Student: The target is a plasmid stabilization protein from an unclassified Planctomycetota bacterium, with this sequence: MTFYKIVIKPGAERDLKGIDMAVLPRIAGAIDGLASNPRSTNTQKIKGSAEDYRLRVGSYRILYKIYEKEKVVDVFAIKHRREAYR

The starting binder is a nanobody, numbered sequentially along its chain: QVQLVESGGGLVQPRGSLRLSCAASGFTFPIKNMSWYRQAPGKEREMVSTIFDTIKFTNYSDSVKGRFTISRDNAKNTVYLHMNSLKPEDTAVYYCNAHSGDGSPWGQGTQVTVSS

Predicted starting complex, target first:
Amino acid sequence: MTFYKIVIKPGAERDLKGIDMAVLPRIAGAIDGLASNPRSTNTQKIKGSAEDYRLRVGSYRILYKIYEKEKVVDVFAIKHRREAYR
Amino acid sequence: QVQLVESGGGLVQPRGSLRLSCAASGFTFPIKNMSWYRQAPGKEREMVSTIFDTIKFTNYSDSVKGRFTISRDNAKNTVYLHMNSLKPEDTAVYYCNAHSGDGSPWGQGTQVTVSS
Repeated sequence: MTFYKIVIKPGAERDLKGIDMAVLPRIAGAIDGLASNPRSTNTQKIKGSAEDYRLRVGSYRILYKIYEKEKVVDVFAIKHRREAYR
Repeated sequence: QVQLVESGGGLVQPRGSLRLSCAASGFTFPIKNMSWYRQAPGKEREMVSTIFDTIKFTNYSDSVKGRFTISRDNAKNTVYLHMNSLKPEDTAVYYCNAHSGDGSPWGQGTQVTVSS
């Protein structure tokens, strides 16, 4: 089994501080799962990008890059669905 | 199967201190994300504090901010809840949960009683 190192960018760290404490366990669990499976059935590659992926967790989206050679998952944003359309 | 064992509860006086422990077993690797919950009689279980080591995040409910501290010892695969300035309102059964996959099972918890 291949494990990826999870890296959380400062932007995603700031996004986490704004998230309801009741939702945080689900988001953190989903991010942790990316270490063993960064391309699960809940993951969607973002059109127009070679490295950008989106993982849906309820009303939130975890945005990340996969650096396959380095075995790194780089989480750069965590956004609520409504923020993407406003 | 993941097993979590809470310990360190007891009877304390107001303004006293207590350290709860949550030890994890049945894992092939250290558990990185854990939360403490509590349930007082007749109330819903509520989250008290969380540590998400994967995302370098800790947080506390408003009712315990400044009084409780969550910490982790990776070598022992154990998460602690350091409780200071305890109040009668903190009386509850305290549980930890690892947030693994399809839901972590709940343990028996550890009773904390703060005399009034």

Where do they meet?

Tutor: On a mostly helical, largely hydrophobic patch of the target. In the binder's CDR2, F52 rests on target L24, P25 and A28, I55 on I8, L16 and I31, and F57 on L16, K17 and L24, while T54 hydrogen-bonds to target D32. Binder M47 in the framework and H99 in CDR3 both meet target P25. All structures and outcomes here come from computer prediction, not measurement.

Student: Does the first mutation, F57A, improve predicted recognition of the target?

Tutor: No, recognition worsens, and the binder cannot be placed with confidence. Alanine probably cannot cover target L16, K17 and L24 as the ring does. We keep F57.

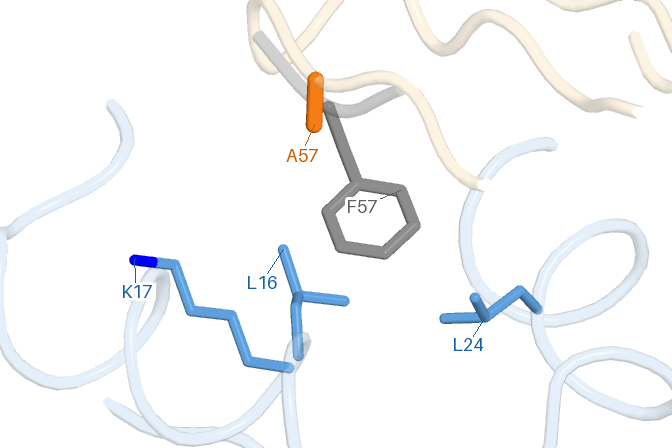
F57A overlaid on the earlier pose near target L16, K17 and L24, with the old side chain gray, the new one orange and target residues blue. Only one of the repeated predictions is pictured each time, with dashes for its possible hydrogen bonds; the description keeps to bonds found in a majority of the models.

Student: Is predicted binding preserved with F52L?

Tutor: Preserved and greatly improved, so this becomes the running best. Leucine covers the same target L24, P25 and A28, and may fit that helical surface more easily than a rigid ring. Elsewhere, binder F29 gains target F3 and T54 gains I31, while I55 loses I8 and I31, and F57 loses L16.

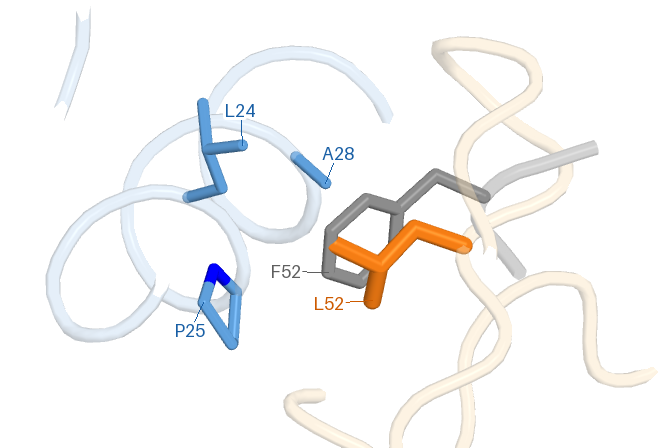
F52L beside target L24, P25 and A28.

Student: Is the variant with N59I and H99E predicted to bind less well than the running best?

Tutor: Yes, less well. Isoleucine keeps target M21 and adds L24, while glutamate still lies against target P25. A charge beside that nonpolar ring may be costly, but this trial cannot separate the two mutations.

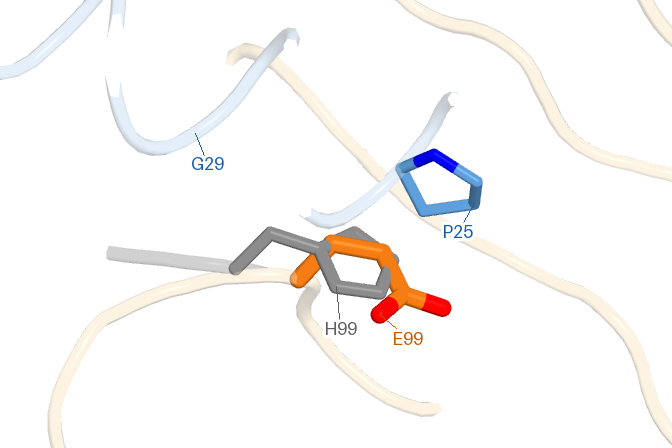
H99E near target P25 and G29.

Student: Is N33H, in CDR1, likely to harm binding?

Tutor: Yes, it is predicted to be harmful. The asparagine only grazes target A28, G29 and D32, whereas histidine rests on A28 and hydrogen-bonds to D32. Binder I55 and F57 regain their earlier partners, and F29 loses target F3. The larger residue may be nudging the binder into a poorer fit.

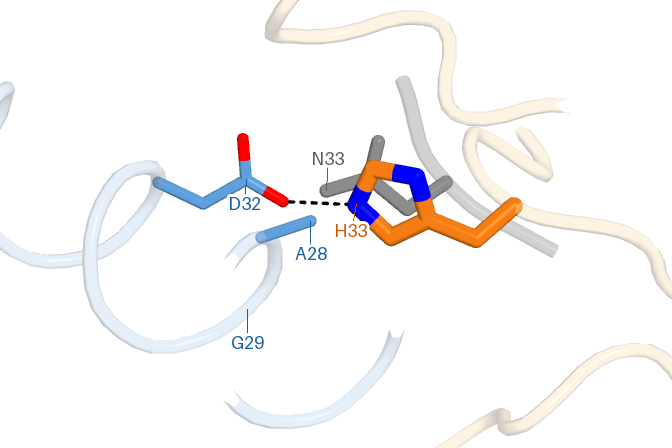
N33H beside target A28, G29 and D32.

Student: Is predicted binding impaired by N33H, S35M and I55R together?

Tutor: Yes, severely, and no reliable pose emerges. Binder S35 only brushes target P25, but I55 sits on L16, L24 and A28, a greasy spot that should suit arginine poorly. N33H is already unfavorable alone, so the blame cannot be apportioned.

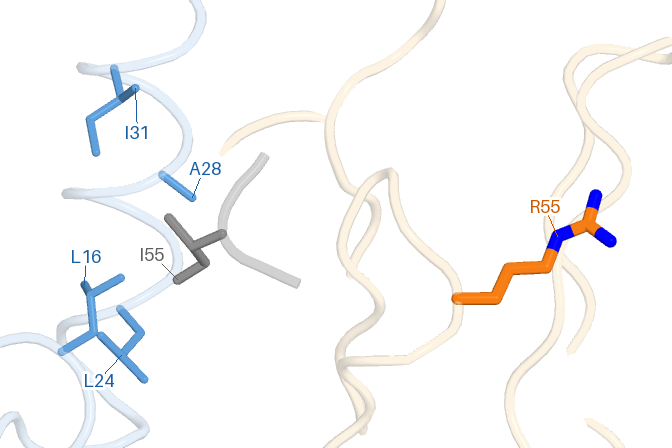
I55R overlaid on the earlier pose near target L16, L24, A28 and I31.

Student: Describe how the variant with T54G and H99W is expected to bind compared with the running best.

Tutor: Much more weakly, with no dependable placement. Glycine removes the side chain that lies against target A28, I31 and D32, where T54 also makes a hydrogen bond. Tryptophan adds bulk beside target P25. Either could be responsible.

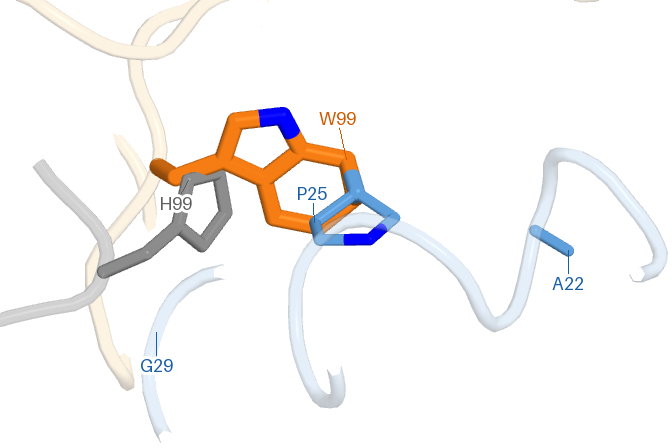
H99W near target A22, P25 and G29.

Student: Does S100D, in CDR3, improve predicted recognition?

Tutor: No, recognition is about the same, and we keep the serine. It has no stable contact with the target, and aspartate only brings a like charge near target D32. Water may screen that repulsion.

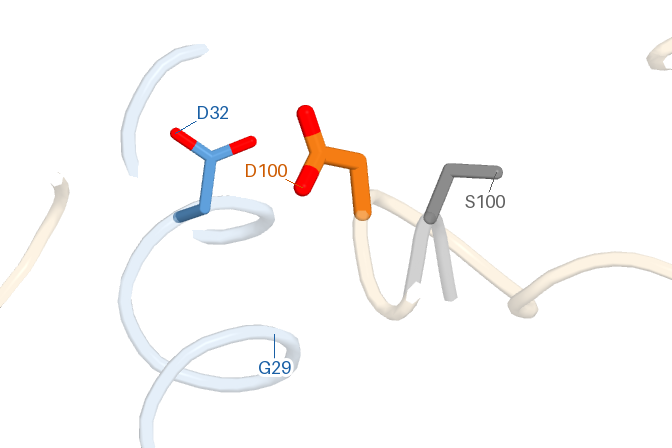
S100D near target G29 and D32.

Student: Is predicted binding preserved with N33F?

Tutor: No, it is sharply reduced, and the pose becomes uncertain. The asparagine's light touch on target A28, G29 and D32 need not mean there is room to spare. A phenyl ring may crowd the helix there.

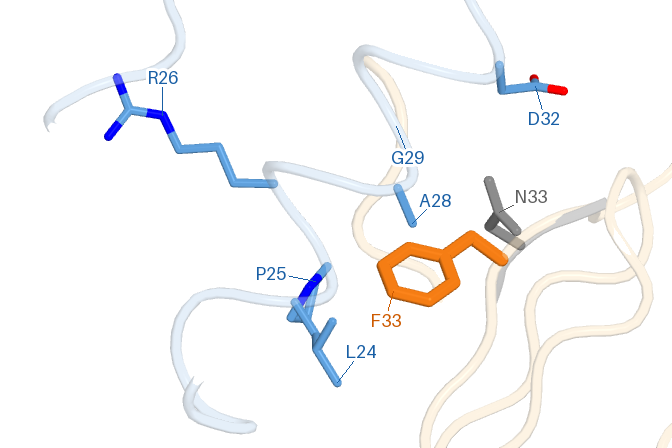
N33F beside the target stretch from L24 to D32.

Student: Is the variant with F29M, K32R and L52Y expected to bind less well than the running best?

Tutor: Yes, far less well, and in a different pose. Binder position 29 loses target F3, and position 32 loses its faint contact with target D32. Tyrosine leaves target L24 and P25, lies against I8 and A28, and hydrogen-bonds to D32 and the A28 backbone. Those bonds evidently do not compensate, though no single mutation can be blamed.

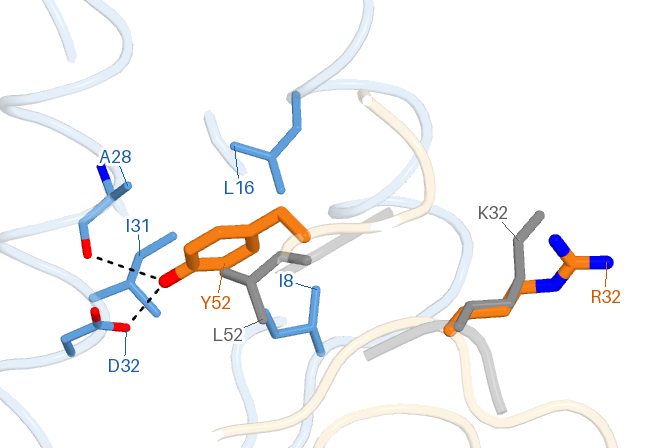
L52Y and K32R, with the old binder overlaid on the new pose, near target I8, L16, A28, I31 and D32.

Student: Is N33M likely to harm binding?

Tutor: Yes, it is predicted to be very harmful, leaving no trustworthy pose. Methionine is flexible, yet it fails like the rings. I infer that the spot facing target A28, G29 and D32 needs something small, and perhaps polar.

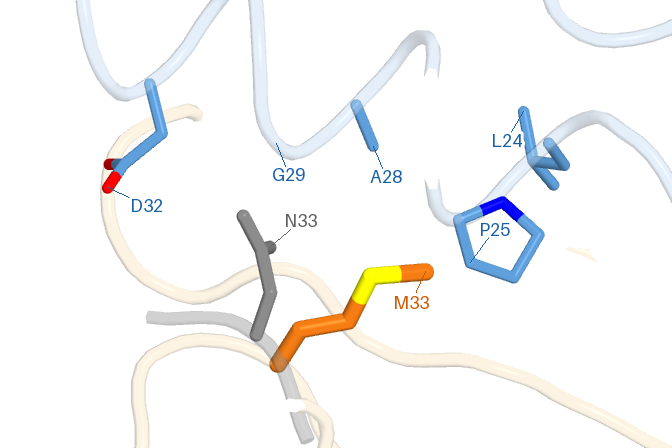
N33M near target L24, P25, A28, G29 and D32.

Student: Is predicted binding impaired by F29I with L52E?

Tutor: Yes, badly, and the binder has no settled position. Glutamate would put a charge on target L24, P25 and A28, where shedding its water should be costly. Replacing binder F29, which touches target F3, may also contribute.

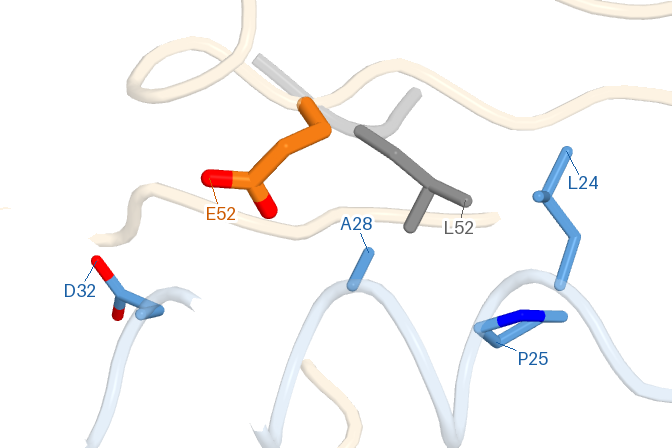
L52E near target L24, P25, A28 and D32.

Student: How is the variant with N33R and L52K expected to bind compared with the running best?

Tutor: Far more weakly, again without a credible pose. Positive charges might seem to suit target D32, but lysine replaces leucine on a nonpolar surface, and arginine enlarges the apparently cramped binder position 33. Both are plausible causes.

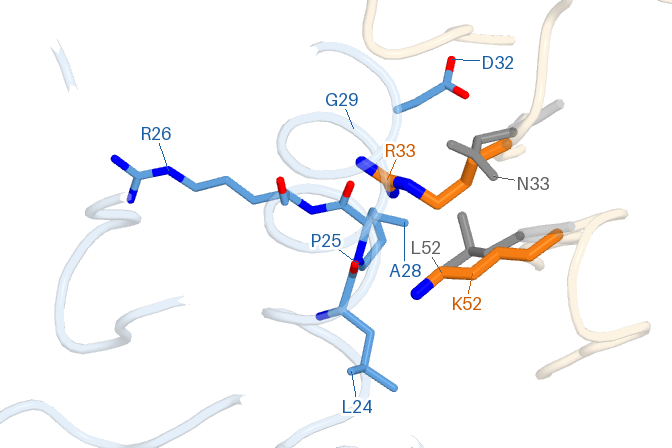
N33R and L52K overlaid on the earlier pose along the target stretch from L24 to D32.

Student: Does K32Y improve predicted recognition?

Tutor: No, it worsens. Tyrosine, like the binder's lysine, only skims target D32, while binder M47 loses target M21 and P25. That distant loss may matter, but the local contacts do not explain it.

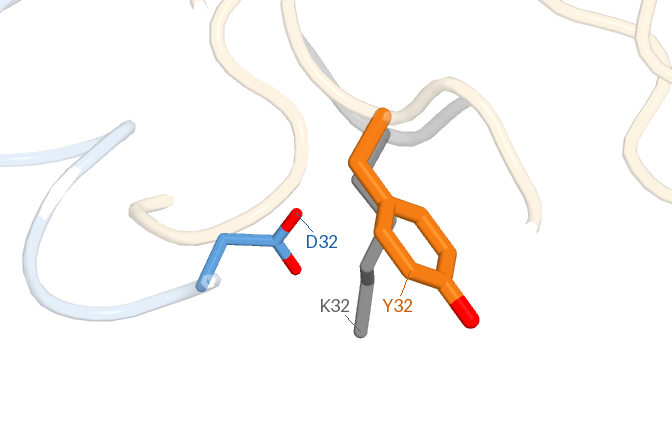
Binder K32Y beside target D32.

Student: Is predicted binding preserved with L52N and F57L?

Tutor: No, it is reduced. Asparagine keeps target A28 and hydrogen-bonds to D32, but gives up L24 and P25. Leucine at 57 keeps target L24 and loses M21. Binder N33 gains a hydrogen bond to the target's P25 backbone, and T54 trades its packing on I31 and D32 for I6. The new polar contacts seem a poor exchange for hydrophobic cover.

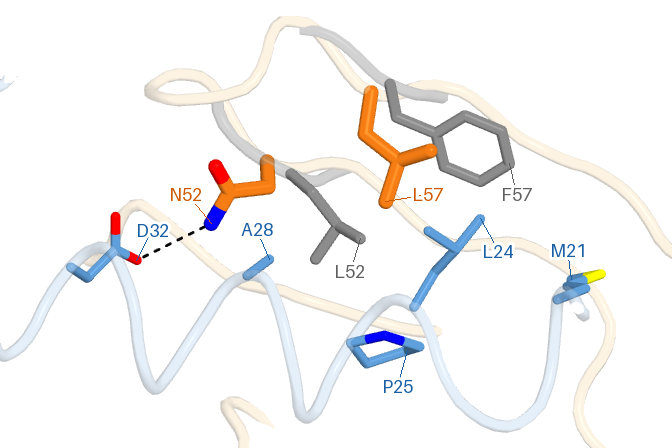
L52N and F57L near target M21, L24, P25, A28 and D32.

Student: Is the variant with K32N and F57M predicted to bind less well than the running best?

Tutor: No, it binds better and becomes the running best. Asparagine rests against target D32 and hydrogen-bonds to it, where lysine hardly reaches it. Methionine keeps target L24 and exchanges M21 for L16, and binder T50 gains target P25. A polar partner for the aspartate and a pliable chain for the leucines both make sense, but neither is tested alone.

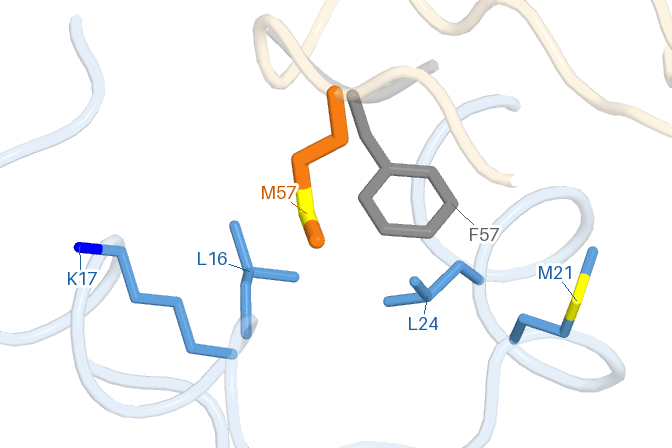
F57M near target L16, K17, M21 and L24.

Student: Are M34I, S35M and S100A together likely to harm binding?

Tutor: No, they are predicted to help, and all three join the running best. Binder position 34 has no lasting target contact either way. Methionine at 35 presses on target P25, which serine only brushes, and alanine at 100 gains P25 and R26. Binder T50 and H99 both let go of P25. Better nonpolar cover of the proline may explain the gain, though the credit belongs to the set.

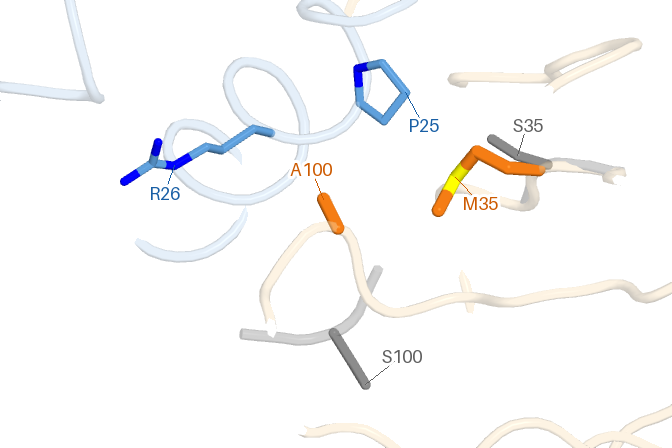
S100A and S35M near target P25 and R26, with the old binder overlaid on the new pose.

Student: Is predicted binding impaired by N32K, L52Y and A100S?

Tutor: No, it is roughly preserved, and the running best stands. Lysine loses the hydrogen bond to target D32, serine loosens from P25 and R26, and binder T54 trades packing on A28, I31 and D32 for I6. Tyrosine this time stays on target L24, P25 and A28. So a ring can fit at 52 in this setting, and neither N32 nor A100 looks indispensable.

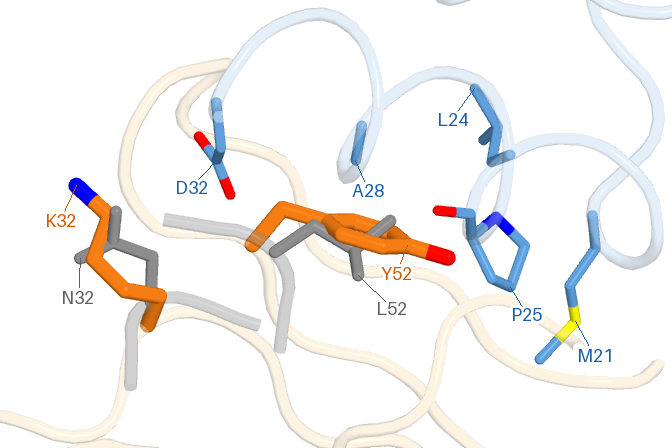
L52Y and N32K near target M21, L24, P25, A28 and D32.

Student: Describe how the M57Q variant is expected to bind compared with the running best.

Tutor: About equally, so methionine stays. It rests on target L16 and L24, while glutamine only grazes those two and K17. Close hydrophobic contact there seems optional in this design, despite alanine's poor showing in the starting one.

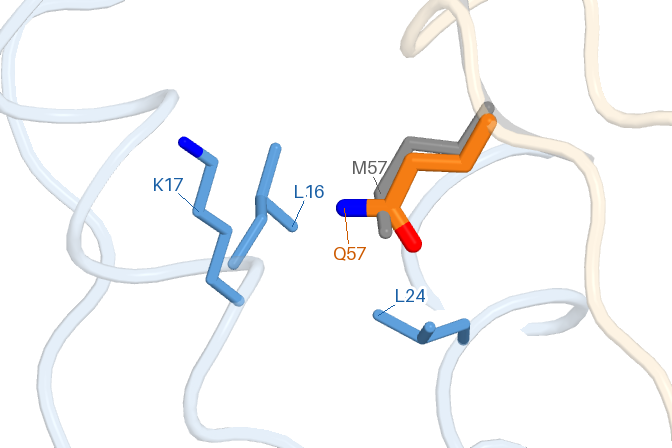
M57Q near target L16, K17 and L24.

Student: Which design is best overall?

Tutor: The one carrying K32N, M34I, S35M, F52L, F57M and S100A. It is predicted to bind far better than the start, with a confidently modelled interface: QVQLVESGGGLVQPRGSLRLSCAASGFTFPINNIMWYRQAPGKEREMVSTILDTIKMTNYSDSVKGRFTISRDNAKNTVYLHMNSLKPEDTAVYYCNAHAGDGSPWGQGTQVTVSS

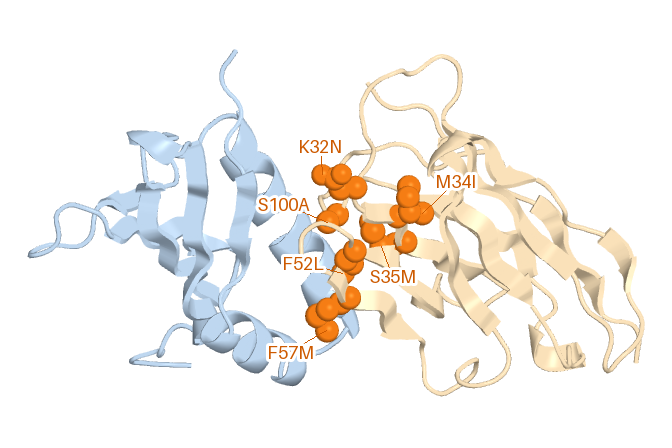
The final complex, with the target pale blue, the binder pale orange and the side chains that differ from the start as orange spheres.

Student: What does this target want from a binder?

Tutor: The predictions favor nonpolar cover centered on target L24, P25 and A28. Leucine at binder position 52 supplies it, and is the only mutation shown to help by itself. Binder M35, M47 and A100 surround the proline, M47 and N59 meet target M21, and I55 and M57 cover target L16 and L24. Position 57 accepts either methionine or glutamine. At the polar edge, binder T54 and N32 offer small, neutral hydrogen-bonding partners to target D32.

The predictions argue against enlarging binder N33, shrinking 57 to alanine, or placing tyrosine at 32. Charges at 52, 55 and 99 and glycine at 54 also look risky, although they appear only in combinations. Extra hydrogen bonds to target D32 do not seem worth losing cover of the hydrophobic patch.